Side-chain swaps in a nanobody against a DUF1844 protein

The target is a DUF1844 domain-containing protein from a Planctomycetota bacterium. Its binding site is mostly helical, with adjoining loops, and mixes hydrophobic and polar side chains.

Target sequence: MACILPTLLHRASKGVIMSDASSALPEANFLTFCSGLCTQALMQLGEVPFPDSGQRQENLPFARYTIDILCILREKTQGNLTQEERSYLDAAIEDLQTRMAQKQS

Starting nanobody: QVQLVESGGGLVQAGGSLRLSCAASGFLIALQNMHWYRQAPGKEREWVAAIILFSGSTHYADSVKGRFTISRDNAKNTVYLQMNSLKPEDTAVYYCNVEFGLVSGGTLNYWGQGTQVTVSS

Modelled complex:
């Protein structure tokens, strides 16, 4: 899983700061791509700060769009995913849909 | 909101053991790479261990291999570091870290406040 390259951040960091982008890129694969979309949805749900501003900003219509894309990917790849890939996508979508429902209530 | 809260640090005799916990909220730990780092006074923060998104495979710095074990409890959304055969050089503030991948290929990293581990000789 090349997307798991150890990120050895030698710079001092605290729990309230945005971290730097990695100096090494992970291998492009389906899991890395899906995890990136999951991050995008979490940012749009206000859970993860946007890297440019360092601020949390909810944009629920955009979050819904990103979650719908993940659902479309799951449908379009049906029967063509490894068990790991399918299970990741299922878990990610379920988590994001739960968070979306909580924001809308 | 992404949050990491470490606990379980303390004072322990050399040769002793401690288990650190990192309680996470705002994301599922199974879906992200999770790390432990540590920082001794006057030194740079150094990487200690990682547990990899979904698969749960583990990786360790050479200085702790065979003595430390990273693990996770997905139901509690908590990451652990079991530290055995502790040495005075393990004295440091230990930080939990979550690594989020971006579609661009970059990463975002978030840190807890840290928990102090002191190993007396």
């Amino acid at each position: 899983m090349a997307c798991i390259l150890p990120t050895l951040l030698h710079r001092a960091s605290k729990g309230v700061i945005m971290s730097d982008a990695s100096s090494a890129l992970p291998e492009a694969n389906f899991l890395t791509f899906c995890s990136g979309l999951c991050t995008q949805a979490l940012m749009q749900l206000g859970e993860v700060p946007f890297p440019d501003s360092g601020q949390r900003q909810e944009n629920l219509p955009f979050a819904r769009y990103t979650i719908d894309i993940l659902c479309i990917l799951r449908e379009k790849t049906q029967g063509n995913l490894t068990q790991e890939e399918r299970s990741y996508l299922d878990a990610a979508i379920e988590d994001l849909q739960t968070r979306m429902a909580q924001k809308q209530s | 909101q992404v949050q990491l809260v470490e606990s379980g640090g303390g004072l322990v005799q050399a040769g002793g053991s401690l288990r650190l916990s990192c309680a996470a909220s705002g994301f599922l730990i199974a879906l992200q790479n999770m790390h432990w780092y540590r920082q001794a006074p006057g030194k740079e923060r150094e990487w200690v261990a990682a547990i990899i998104l979904f698969s749960g495979s583990t990786h360790y710095a050479d200085s702790v291999k065979g003595r430390f074990t990273i693990s996770r409890d997905n139901a509690k959304n908590t990451v652990y570091l079991q530290m055995n055969s502790l040495k005075p050089e393990d004295t440091a503030v230990y930080y939990c870290n979550v690594e989020f991948g971006l579609v661009s290929g970059g990463t975002l990293n978030y840190w807890g406040q840290g928990t102090q581990v002191t190993v007396s000789s």

All structures and effects described here are computed predictions, not measurements. Each variant is compared with the parent sequence, meaning the best design so far. Numbering runs sequentially along each chain, and residues belong to the nanobody unless assigned to the target.

1. Q: Gly106 in CDR3 grazes target Ser22 and Leu25. In the model, does G106L tighten or loosen the complex?
A: Neither, to any clear degree. Leu106 only brushes target Met18 and Ser19, and the shifted pose separates Phe54 from target Glu84. The added bulk seems to find no pocket.

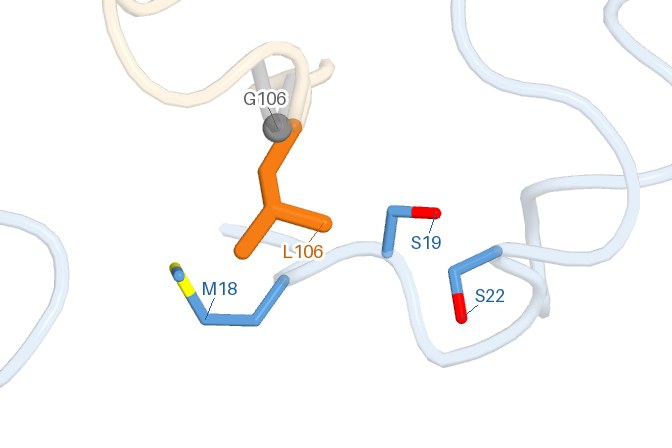
G106L near target Met18, Ser19 and Ser22, with the old side chain gray, the new one orange and target residues blue. Each close-up shows one of several predicted models, with close polar atoms joined by dashes; the text follows the consensus of the predictions, so the two can differ.

2. Q: Phe100 in CDR3 rests against target Thr39 and Val48. What is the predicted effect of F100A on binding?
A: A steep decline. The model cannot place the nanobody confidently. A methyl group probably leaves empty the space that the ring fills.

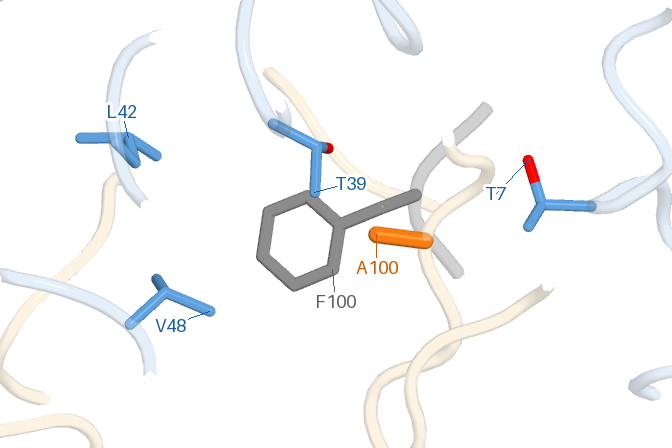
F100A with target Thr39, Leu42 and Val48.

3. Q: Gly106 makes only glancing contact with target Ser22 and Leu25. Might G106A make a weaker binder?
A: Not weaker, just about equivalent in the prediction. Ala106 has no consistent contact with the target. Since leucine is also tolerated, this position appears peripheral.

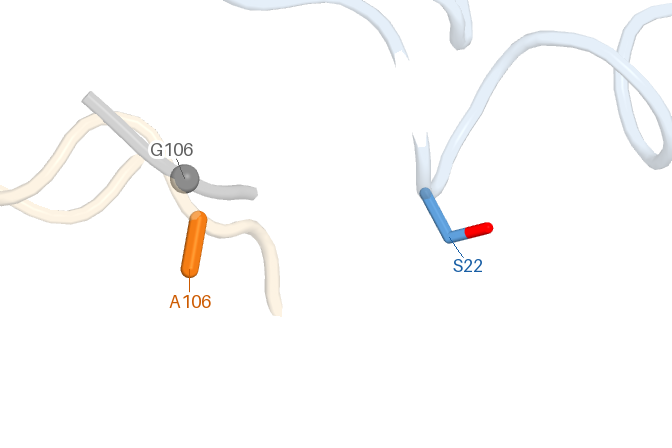
G106A beside target Ser22.

4. Q: In CDR1, Phe27 skims target Leu42 and Arg99, while Leu28 lies against target Asp95. What binding is expected of F27Y/L28G?
A: Likely impaired relative to the parent sequence. Tyr27 keeps the same light contacts, but Gly28 only grazes target Asp95 and Arg99, although Leu31 now reaches that aspartate. Lost leucine packing or a floppier loop could be responsible, but this variant cannot separate the swaps.

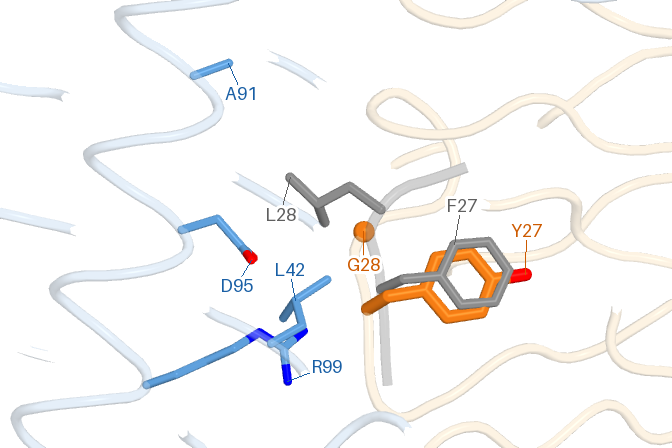
F27Y/L28G with target Leu42, Asp95 and Arg99.

5. Q: With Phe27 just reaching target Leu42 and Arg99, would F27Y alone cost the nanobody its grip?
A: No, the predicted grip stays about the same. Tyr27 skims the same residues, while Ile52 gains target Leu9 and Phe54 loses target Glu84. This points to L28G as the costly swap in the previous variant.

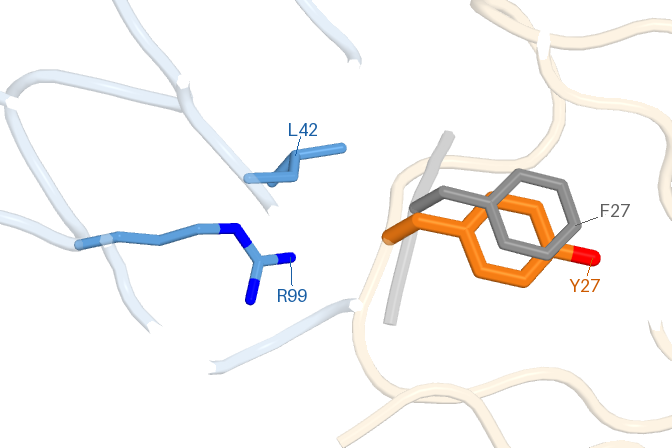
F27Y with target Leu42 and Arg99.

6. Q: The Phe100 ring sits against target Thr39 and Val48. Does F100K tighten or loosen the modelled complex?
A: It loosens it greatly, and no reliable pose emerges. Lysine is long, but flexible and charged. Together with the alanine result, this suggests a need for hydrophobic bulk.

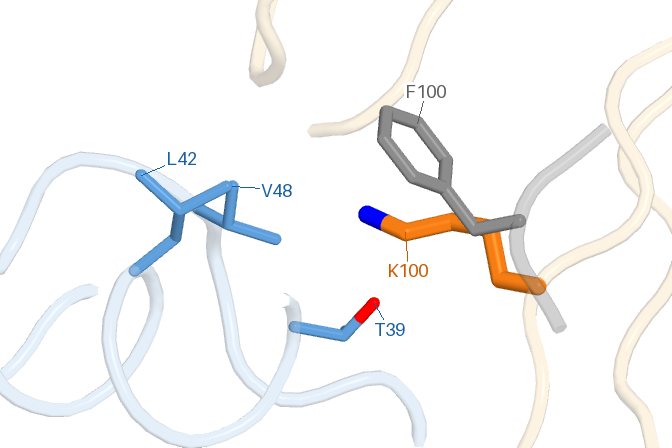
F100K with target Thr39, Leu42 and Val48.

7. Q: In CDR3, Leu108 contacts target Pro51. Tyr110 lies on target Val48 and Pro49, hydrogen bonding to the latter's backbone. What is the forecast for L108D/Y110W?
A: A sharp decline in predicted binding, with no trustworthy pose. Aspartate brings charge to a nonpolar loop surface, while tryptophan is bulkier and lacks the hydroxyl. Either or both could be at fault.

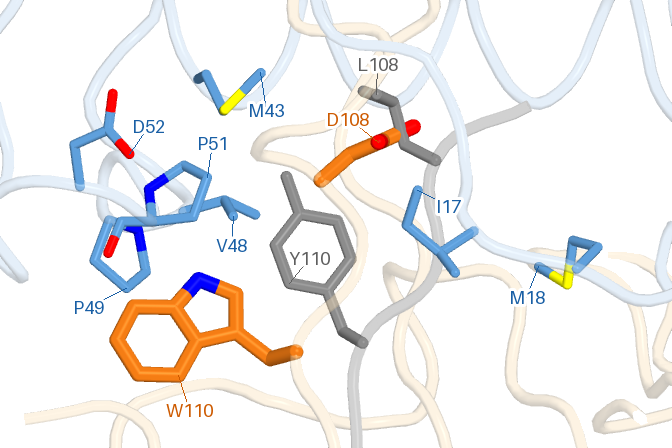
L108D/Y110W with target Val48, Pro49, Pro51 and Asp52.

8. Q: Ile52 in CDR2 has no steady partner, and Thr107 in CDR3 brushes target Thr7, Ser19 and Ser22. Is I52E/T107S a weaker binder?
A: No, it is predicted to be roughly equivalent. Glu52 makes no steady contact, and Ser107 grazes target Arg11. Glu99 gains a salt bridge to that arginine, but Gln1 and Val2 lose hydrogen bonds to target Glu47, and Val2 leaves target Val48. These changes may cancel, and the parent sequence stays.

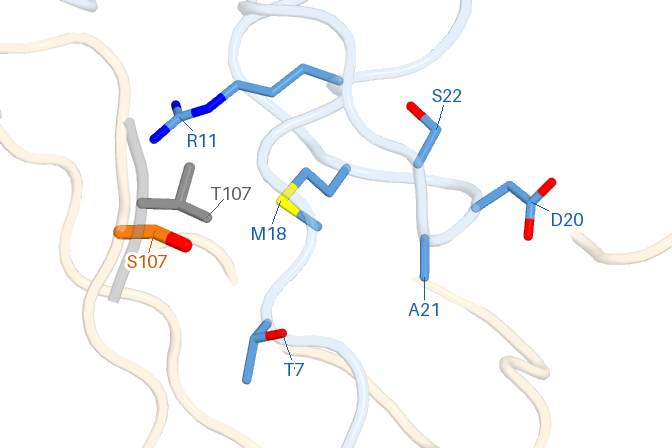
T107S with target Thr7, Arg11 and Ser22.

9. Q: Ser55 in CDR2 lightly touches target Glu84, and the backbone of Gly101 in CDR3 hydrogen bonds to target Thr39. How is S55D/G101N expected to bind?
A: Likely better, so it becomes the parent sequence. Asn101 keeps the backbone bond, nestles against target Thr32 and Ser35, and hydrogen bonds to the serine. Asp55 puts a like charge near target Glu84. A small amide suits the hydroxyl-bearing helix and may outweigh that repulsion, though neither swap is tested alone.

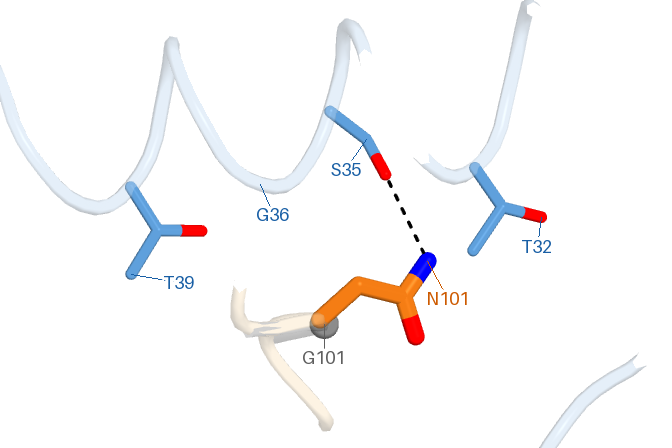
G101N with target Thr32, Ser35, Gly36 and Thr39.

10. Q: Leu31 in CDR1 covers target Tyr88, Ala91 and Ala92, with a backbone hydrogen bond to the tyrosine, while Leu108 meets target Pro51. Would L31S/L108I lose grip?
A: Yes, the predicted grip loosens. Ser31 keeps the bond and the tyrosine contact but misses both alanines, whereas Ile108 still meets the proline. Lost hydrophobic cover at position 31 is plausible as the cause, though it is not isolated.

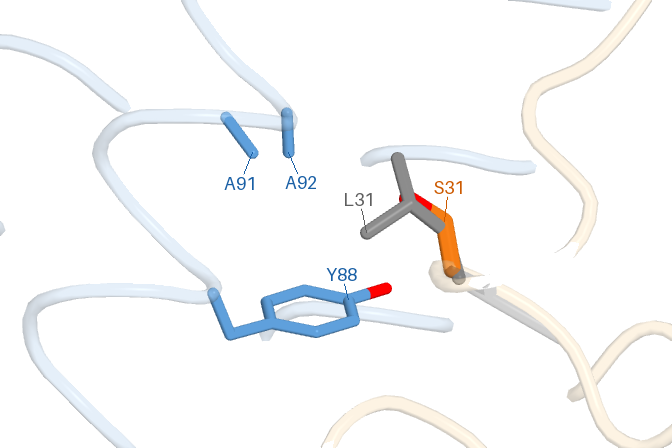
L31S with target Tyr88, Ala91 and Ala92.

11. Q: Phe54 in CDR2 leans on target Ser87 and Tyr88. Does F54Y tighten or loosen the computed complex?
A: Neither; it is essentially unchanged. Tyr54 keeps both contacts and adds target Glu84. The hydroxyl seems tolerated but of little use.

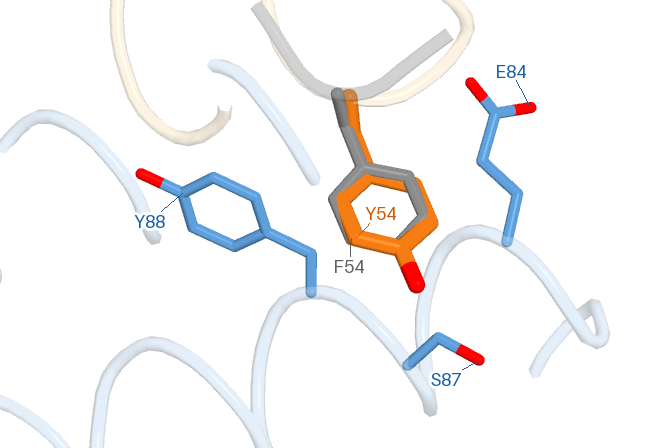
F54Y with target Glu84, Ser87 and Tyr88.

12. Q: Phe27 grazes target Arg99, and Leu53 in CDR2 presses on target Tyr88. What is predicted for binding with F27Y/L53W?
A: Decline. Tyr27 skims target Leu42 and Arg99, and Trp53 contacts the target's Leu31 and Tyr88. However, the nanobody's Leu31 loses its hydrogen bond to that tyrosine, and Phe54 comes off target Ser87 and Tyr88. Since F27Y is neutral in the starting design, crowding by tryptophan is the likelier cause.

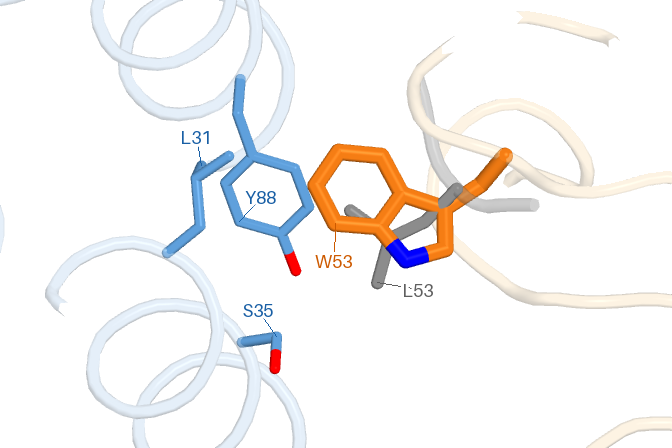
L53W with target Leu31, Ser35 and Tyr88.

13. Q: Ser57 in CDR2 has no lasting contact with the target. Might S57R weaken binding?
A: It is predicted to be stronger, in fact, and is carried forward. Arg57 forms a salt bridge with target Glu84, the Asp55 backbone hydrogen bonds to the same glutamate, and Phe54 reaches target Ala91. The positive charge may also ease the repulsion between the two acids.

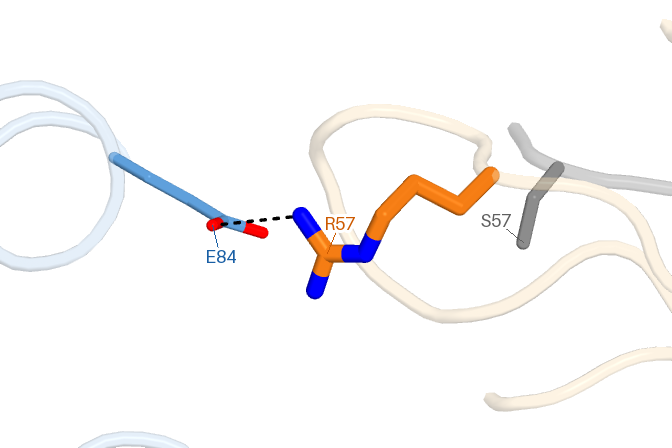
S57R with target Glu84.

14. Q: Neither Asn33 in CDR1 nor Ala50 in CDR2 steadily touches the target. What binding is expected of N33D/A50Y?
A: Likely much impaired. Asp33 forms a salt bridge with target Arg11, and Tyr50 settles on target Arg11 and Ala12. But Arg57 loses its salt bridge, Leu53 leaves target Leu31, and Phe54 leaves target Ala91. The pair appears to pull CDR2 away from more valuable contacts.

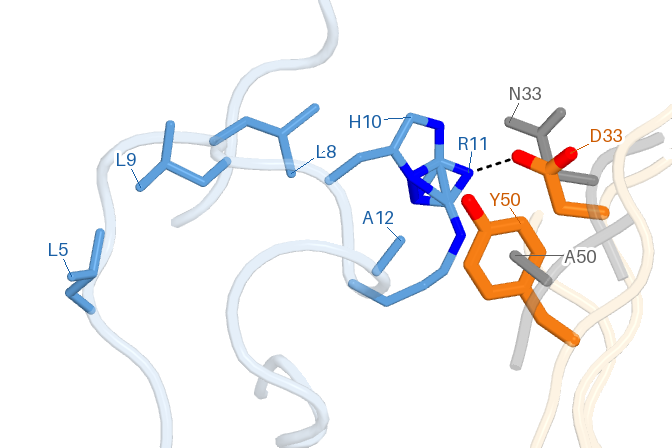
N33D/A50Y with target Leu8, Leu9, Arg11 and Ala12.

15. Q: Phe54 now spans target Glu84, Ser87, Tyr88 and Ala91. Would F54I lose grip?
A: No, the predicted grip tightens, and this becomes the parent sequence. Ile54 retains all but the alanine. Leu53 also loses target Tyr88, and Asp55 its backbone bond to target Glu84, so the contacts do not explain the gain. A compact side chain may simply fit better than either ring.

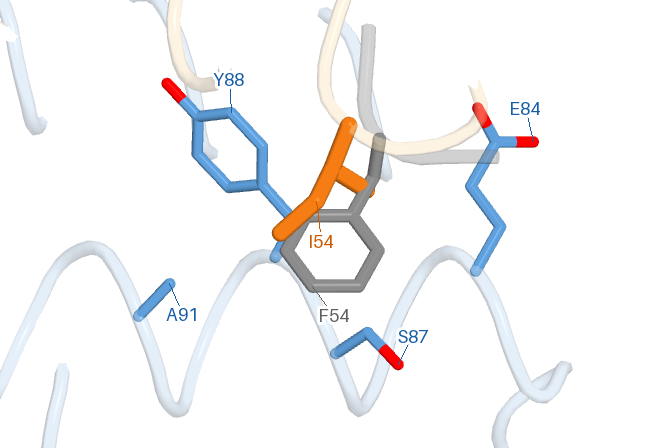
F54I with target Glu84, Ser87, Tyr88 and Ala91.

16. Q: Leu102 in CDR3 brushes target Gly36, Thr39 and Met43. In the model, does L102F tighten or loosen the complex?
A: It loosens it, even though Phe102 packs against target Thr39, Met43 and Pro51. The contacts give no clear reason, although the shifted pose may reflect crowding.

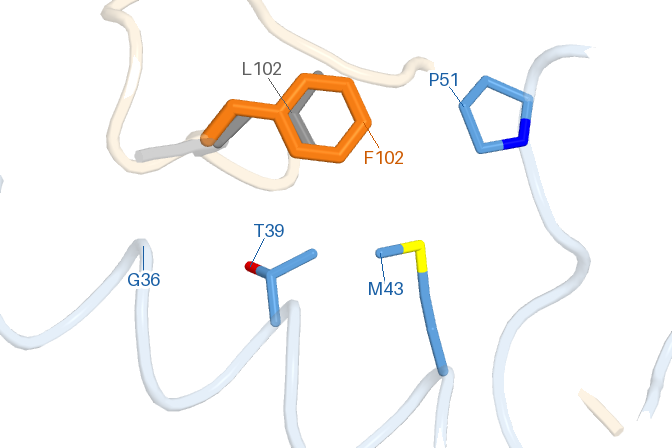
L102F with target Gly36, Thr39, Met43 and Pro51.

The best design overall carries F54I/S55D/S57R/G101N. It has a confidently modelled interface and is predicted to bind far better than the start.

Final nanobody: QVQLVESGGGLVQAGGSLRLSCAASGFLIALQNMHWYRQAPGKEREWVAAIILIDGRTHYADSVKGRFTISRDNAKNTVYLQMNSLKPEDTAVYYCNVEFNLVSGGTLNYWGQGTQVTVSS

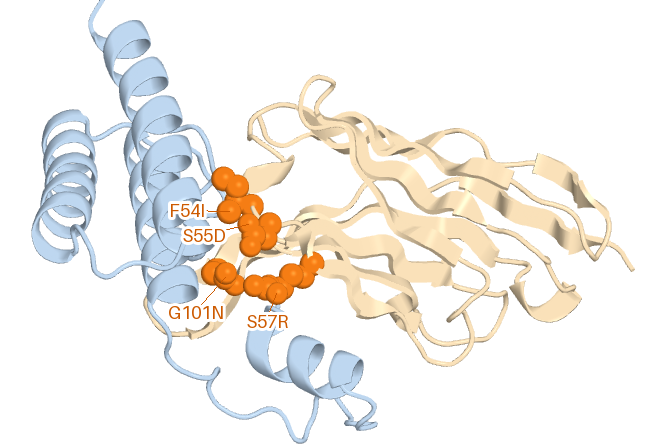
The final complex, with the target pale blue, the nanobody pale orange and side chains that differ from the start as orange spheres.

What does this target want from a binder? In CDR3, the predictions favor hydrophobic bulk at Phe100, against target Thr39 and Val48, and retention of Leu108 and Tyr110 on the proline-bearing target loop. Asn101, introduced alongside Asp55, offers a polar match for target Ser35. Val103 covers target Phe33, Gly36 and Leu37, but is never varied.

Along the target helix from Glu84 to Asp95, they favor aliphatic side chains at Leu28, Leu31, Leu53 and Ile54, plus a positive charge at Arg57 facing target Glu84.

They argue against shrinking or charging the main hydrophobic contacts, putting large rings at positions 53 or 102, and reaching for target Arg11 at the expense of CDR2. A new contact seems to help only when the rest of the interface can accommodate it.